Mutating a nanobody against pyrroline-5-carboxylate reductase

Target, pyrroline-5-carboxylate reductase: MKLGFIGAGNMGGAILRGYLSSGKIQPDDVFVCGRNMEKLEKLCHELEVHGCRTITELMEACDVILLGVKPNMFPEIMPQVAEKYEKNKVLVSMAAGITIENISEFVGPDAKIIRVMPNTPAMVKEAMTSVSRNANVEDECFSQVFDIFQSIGRAEEVDEQLIHCVIGVSGSSPAYTYMYIDALAEAAVHNGMDKEQAVIFAAQSVLGAAKMVLETGVDPVQLRINVCSPGGTTIEAVNTLQEKGFTELVQSGFQAAVEKSKRMSE

Starting nanobody, numbered sequentially along its chain: QVQLQESGGGLVQPGGSLRLSCIASGRLSDDAIIGWFRQVPGKERTFVSGIQWGDGTTYYVNSVKGRFTISRDRAKNTVYLQMNSLKPEDTAVYYCAALPPGRFLGYWGQGTQVTVSS

Here is the predicted structure of the unmutated complex.
Amino acid sequence: MKLGFIGAGNMGGAILRGYLSSGKIQPDDVFVCGRNMEKLEKLCHELEVHGCRTITELMEACDVILLGVKPNMFPEIMPQVAEKYEKNKVLVSMAAGITIENISEFVGPDAKIIRVMPNTPAMVKEAMTSVSRNANVEDECFSQVFDIFQSIGRAEEVDEQLIHCVIGVSGSSPAYTYMYIDALAEAAVHNGMDKEQAVIFAAQSVLGAAKMVLETGVDPVQLRINVCSPGGTTIEAVNTLQEKGFTELVQSGFQAAVEKSKRMSE
Amino acid sequence: QVQLQESGGGLVQPGGSLRLSCIASGRLSDDAIIGWFRQVPGKERTFVSGIQWGDGTTYYVNSVKGRFTISRDRAKNTVYLQMNSLKPEDTAVYYCAALPPGRFLGYWGQGTQVTVSS
């Protein structure tokens, strides 16, 4: 497999580094192009991958092409991609607001297109990535691309129609989680804890709770109940958060992200 | 903000030629790509050719390379598609589109019918 990255910012770089470290692809089979030649040359030297001067050069060399540019760059890049597209190539897009149908208008109705929605914990190999394909992508081809995203965390196939929900639940939620961590740490500081230590305690507690959900498969509500001993401190905190509207607050943030995502696709 | 009006479609025999025109009302950014898409009934609209408004760089899909030529006249705010050696598979409604930076889905014209029949 010859893998190309059109654009390799923070997310593209995390995917590239994660997949290379898995040993499933050799640097000699990886190609990158981007607008900033100085940054491109540094990246390609560090990772020992091929730099391409043009999108055309990358398209000619690659079988799987990751479109790692911001949505506002798609009008500029897609005519170049379309000029060199062939049915044996797979396009993988991570751009918010750009649909599979949008891309197929450039490269044709028979094109193989996969849309992904990773999140920023890819930088520590703990991403949650949704993977959506059109009807032209066969299982073998899909599995090849799916493996890329398994190298940076968890991946799940979803229908593209759920992409806005994915953005709300995993795309934007690292930010909600950082807000939660900071809120706990600041409360601890007001109660005498050092800030650096407070952040470590809060972050590790969030990590551990999330890991309990994933590893046990137990419903999060039941896990919450399980840590509440009668007359204990935890039930007092839980009751306070519920009374103050924790659930509605989080869902409101989720919904704001979903509505913005829908507007970006208009 | 930008309105596009296509003209020049019609009926032609295989091997013939047509020239499509697209007049834009409104300012086109130098970074914009102005292009042609075509749609066969019952199928998705697909890219044919494009030109970057500022520097004149052109793009063509393989099926039209060597037969179609895109050009622009900045003074007339107009893009042309010269279609030579037309084939029955070129039969479609041809849409002009302006693809400015920022929003992926740009501005579209109403379309002009091109029919190539023997």

All structures and binding effects described here are computed predictions, not measurements.

Problem: What does P101W, a bulky aromatic in place of proline in the nanobody's CDR3, do to the starting design?

Solution: P101W is predicted to diminish binding and is dropped. The proline only grazes target N72, yet with tryptophan the nanobody cannot be placed reliably on the target. Proline may matter more for shaping the loop than for its contact.

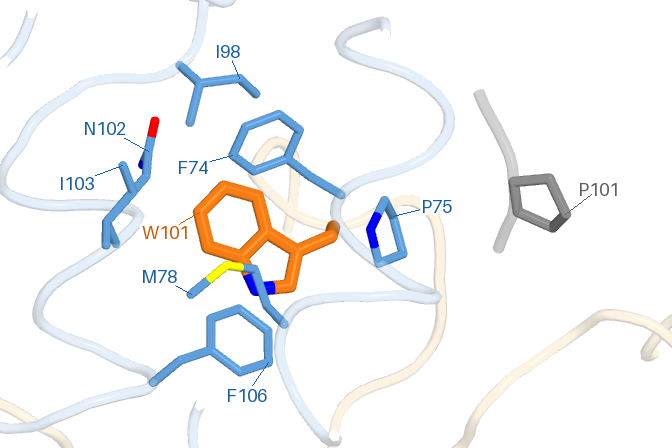
P101W, with the old side chain in gray, the new one in orange and target residues, including F74, P75 and I98, in blue. Each close-up shows one of several predicted models, with close polar atoms joined by dashes; the text goes by what most predictions agree on, which may be fewer bonds.

Problem: How does I33R, which puts a positive charge in CDR1, compare with the start?

Solution: This candidate is predicted to bind far more weakly, so I33 stays. Isoleucine rests against target E76 and P79, while the arginine version finds no convincing binding mode. Despite the acidic E76 nearby, a long, charged side chain appears to suit this spot poorly.

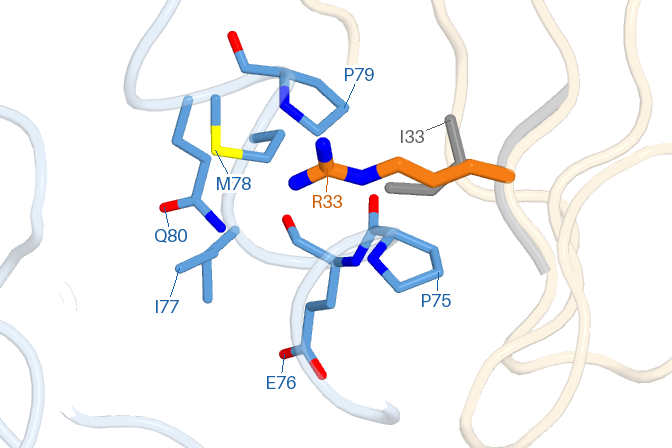
I33R beside target P75, E76, P79 and Q80.

Problem: What follows from the paired CDR3 mutations G102P/R103G?

Solution: The calculation strongly disfavors the pair, and the start remains the running best. Binder G102 and R103 only brush target N72 and P75, respectively, but the mutant's placement is uncertain. Moving glycine and adding proline could reshape the loop, though neither mutation can be blamed alone.

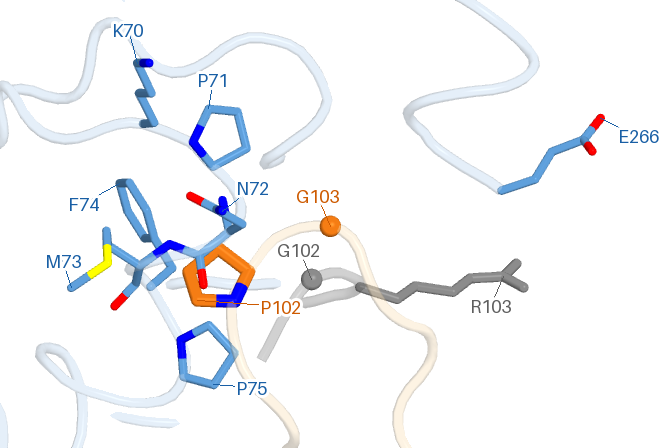
G102P/R103G with target K70 through P75 and E266.

Problem: How does L105R, exchanging a hydrophobic CDR3 residue for a charged one, fare?

Solution: L105R is predicted to boost binding and becomes the running best. Leucine lies against target N102, whereas arginine reaches lightly toward E266 at the end of the target chain. Attraction to that acidic residue is plausible, but so faint a contact does not fully explain the gain.

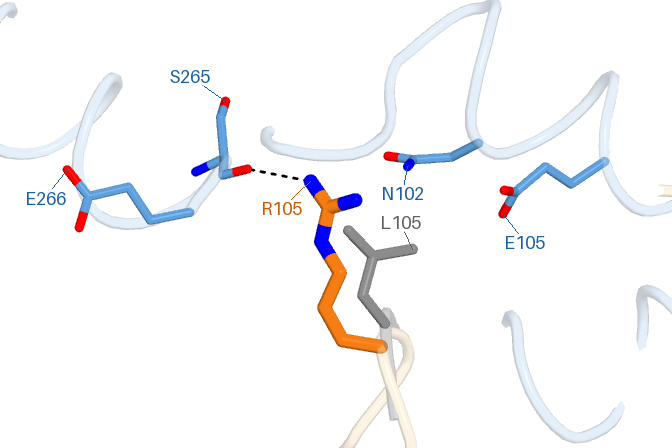
L105R among target N102, E105, S265 and E266.

Problem: With R105 in place, what is the effect of Y59Q/R103N, in CDR2 and CDR3?

Solution: The candidate is predicted to bind more tightly, and both mutations carry forward. Q59 covers the same target residues as the tyrosine, P79, Q80 and E83, while N103 gives up a glancing contact with target P75. Elsewhere, binder R105 settles against target E266 and hydrogen bonds to its backbone, binder E44 meets target P109, and binder I33 loses its packing against P79. The benefit may be indirect and cannot be assigned to either mutation.

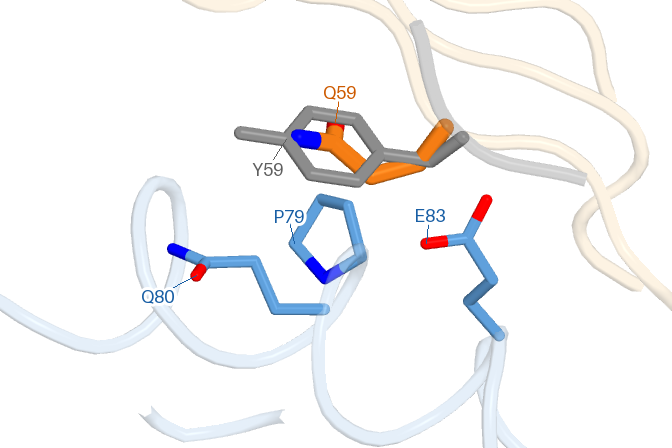
Y59Q facing target P79, Q80 and E83.

Problem: What happens when R105W puts an aromatic ring at this CDR3 position?

Solution: Predicted binding is much weaker, so R105 is retained. Arginine lies along target S265 and E266 and hydrogen bonds to the backbone of both; tryptophan yields no trustworthy complex. Together with the leucine comparison, this suggests that the target's chain end prefers a flexible, positive hydrogen bond donor.

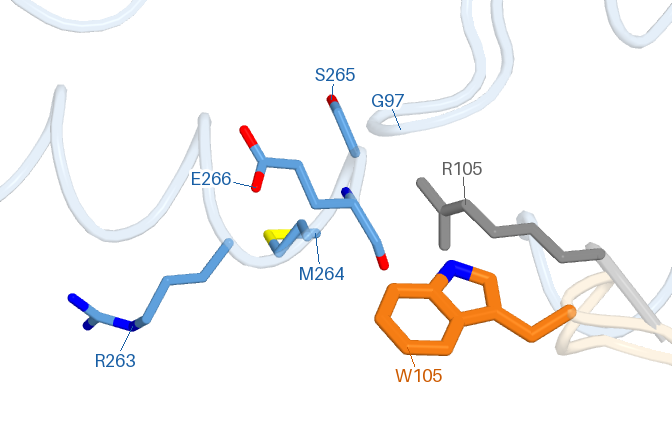
R105W near target G97 and R263 through E266.

Problem: How does the calculation treat Q59M, which removes the polar amide from this CDR2 side chain?

Solution: It disfavors Q59M, and glutamine stays. Methionine touches the same target P79, Q80 and E83. Binder I33 even regains P79, and binder G102 adds a backbone hydrogen bond to target N72, so the contacts do not explain the loss. An amide may simply be a better neighbor for polar Q80 and E83.

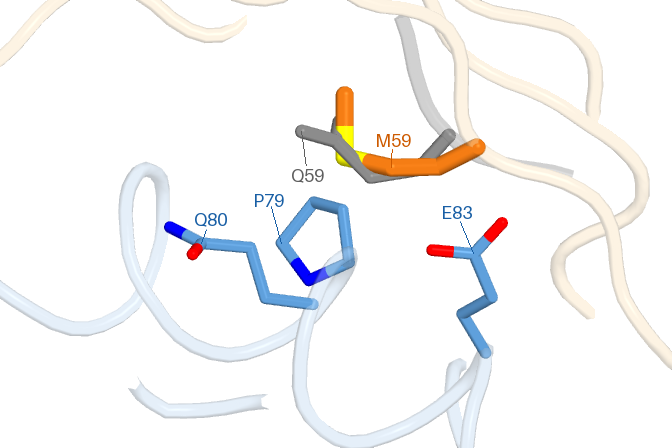
Q59M alongside target P79, Q80 and E83.

Problem: What comes of F104L, trading a CDR3 ring for a branched side chain?

Solution: Predicted binding is essentially unchanged, and the running best keeps F104. Phenylalanine contacts target P75 and I98; leucine holds only I98, and binder E44 slips away from target P109. A smaller hydrophobic residue seems adequate here.

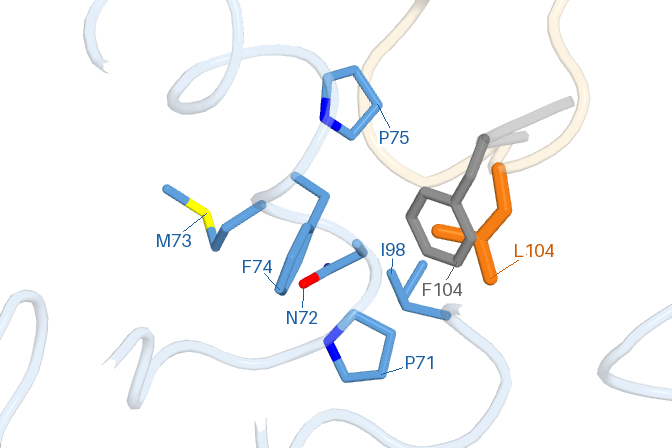
F104L with target P71 through P75 and I98.

Problem: Where does I33F, a larger hydrophobic residue in CDR1, leave the design?

Solution: I33F is favored by the calculation and joins the running best. By this stage isoleucine only skims target P75, E76 and P79. Phenylalanine packs against target P79 and F106, and binder F104 gains contact with target M78. The ring probably fills out a hydrophobic patch, which also fits the poor showing of arginine.

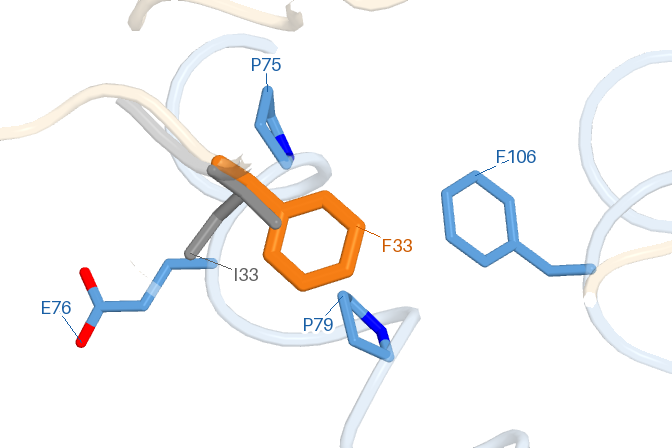
I33F amid target P75, E76, P79 and F106.

Problem: What does P101G, replacing a rigid CDR3 residue with a flexible one, do?

Solution: The glycine candidate is predicted to bind more weakly and is set aside. Proline's light touch on target N72 gives way to no lasting contact. With so little packing lost, a change in the loop's preferred shape is a likelier cause.

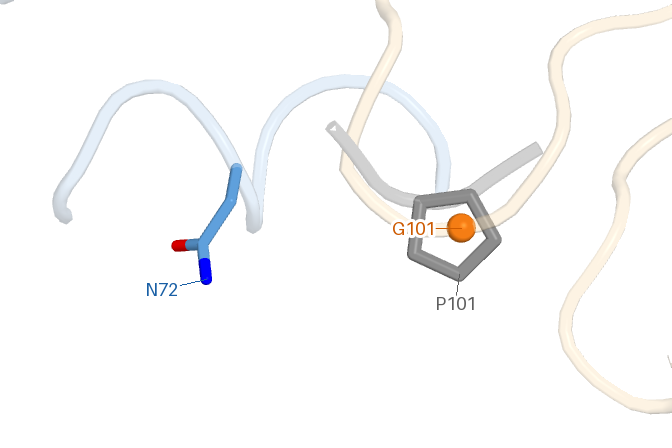
P101G next to target N72.

Problem: How does the design respond to L99A, which shortens a CDR3 side chain to a methyl group?

Solution: L99A is predicted to diminish binding sharply, so leucine remains. L99 sits against target P75 and F106, and with alanine the nanobody has no dependable docking position. Alanine is presumably too short to span these nonpolar residues.

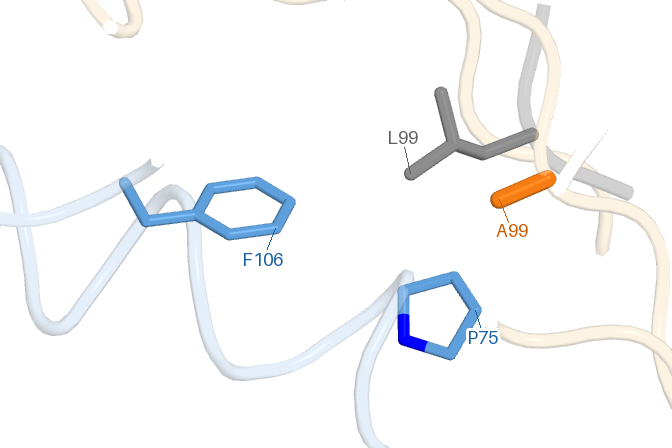
L99A with target P75 and F106.

Problem: What is the result of Q52L, a polar to nonpolar swap in CDR2?

Solution: Q52L is heavily disfavored by the calculation and is not kept. Glutamine just reaches target P75 and E76, and leucine makes no consistent contact. That small difference does not account for so large a penalty.

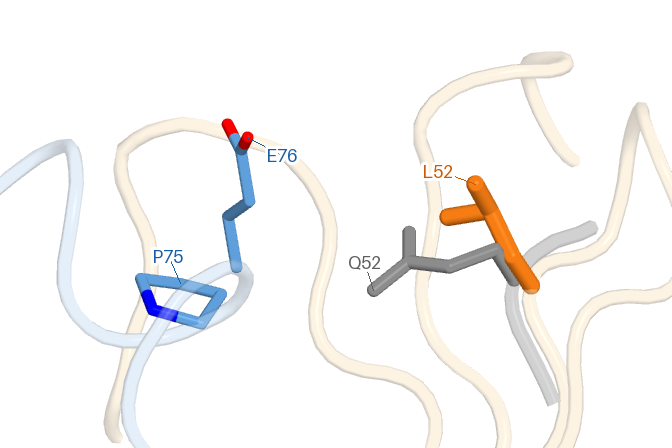
Q52L near target P75 and E76.

Problem: How does F33L, from aromatic to aliphatic in CDR1, compare with the running best?

Solution: The two are predicted to bind about equally, and F33 stays. Leucine preserves the packing against target P79 and F106 and adds P75. Binder K65 also forms a salt bridge with target E83, and binder P101 packs against target N72, without a net benefit. Reaching the hydrophobic patch appears to count for more than aromaticity.

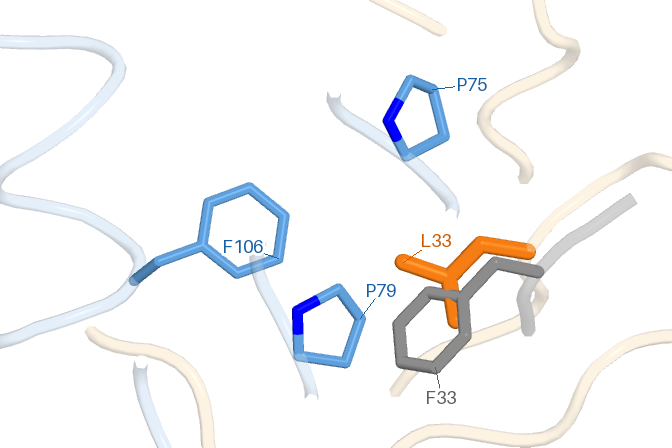
F33L beside target P75, P79 and F106.

Problem: What happens when G102V adds a branched side chain to CDR3?

Solution: The nanobody is predicted to bind far more weakly, so glycine is kept. G102 has only marginal contact with target N72, but the valine candidate gives no reliable bound arrangement. The loop may need glycine's small size or backbone freedom, a reading consistent with G102P/R103G.

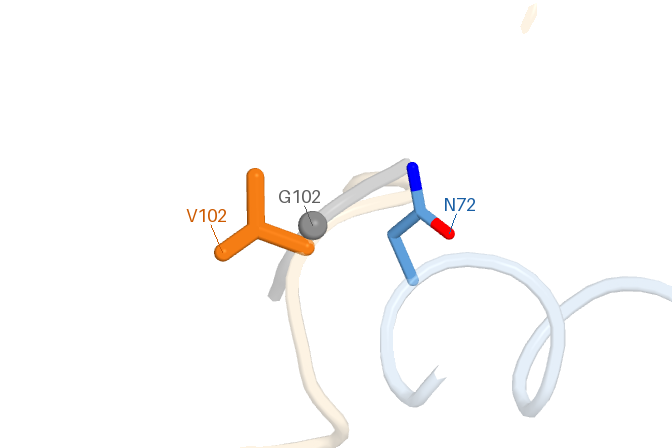
G102V and target N72.

Problem: How does P101W fare in CDR3 now that the running best carries I33F/Y59Q/R103N/L105R?

Solution: The calculation again disfavors it, and P101 is retained. This time tryptophan packs against target N72, which proline only grazes. Binder R105 also gains hydrogen bonds to target N102 and the G97 backbone, plus contact with S265. These additions leave the loss unexplained, but the glycine and tryptophan results together point to a structural role for proline.

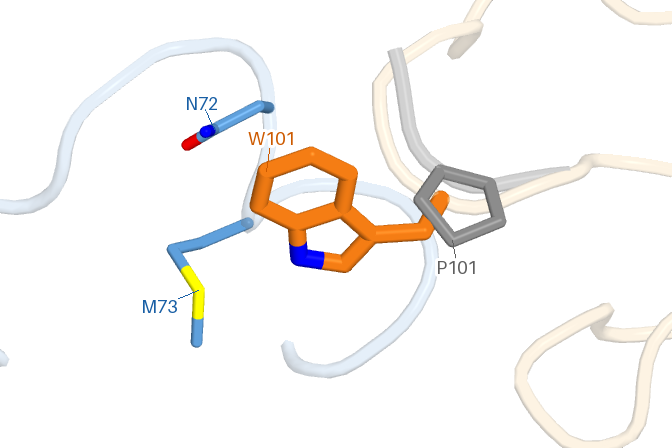
P101W with target N72 and M73.

The best design overall carries I33F/Y59Q/R103N/L105R. It is predicted to bind much more tightly than the start, with a confidently modelled interface.

Final nanobody: QVQLQESGGGLVQPGGSLRLSCIASGRLSDDAFIGWFRQVPGKERTFVSGIQWGDGTTQYVNSVKGRFTISRDRAKNTVYLQMNSLKPEDTAVYYCAALPPGNFRGYWGQGTQVTVSS

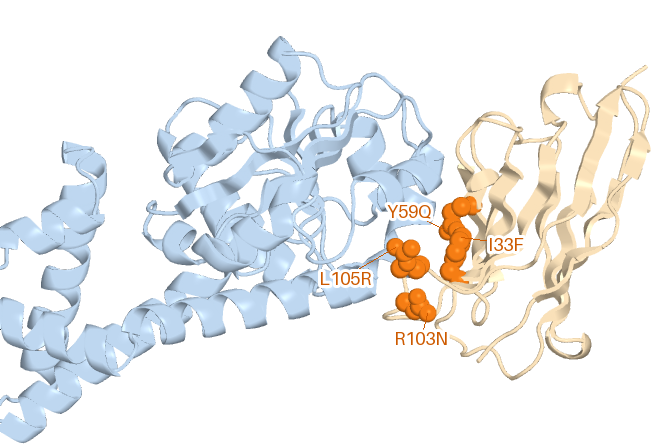
The whole final complex, with the target in pale blue, the nanobody in pale orange and the side chains that differ from the start as orange spheres.

The predictions favor a binder that covers the target's hydrophobic patch around P75, M78, P79, I98 and F106 with sizable nonpolar side chains: phenylalanine or leucine at positions 33 and 104, and leucine at 99. Framework residues, never mutated here, also carry the modelled interface. Binder F37 and F47 rest on target F106, binder R45 forms a salt bridge with target E105, and binder E44 and the Y60 backbone hydrogen bond to target S104 and E83, respectively.

Around that patch, the calculation prefers polar binder residues: arginine at 105, facing target S265 and E266, glutamine over methionine at 59, and glutamine over leucine at 52. N103 is favored together with Q59, though its own contribution is unknown. The predictions argue against arginine at 33, alanine at 99 and tryptophan at 105, and against replacing P101 or G102, which hardly touch the target but probably hold CDR3 in shape.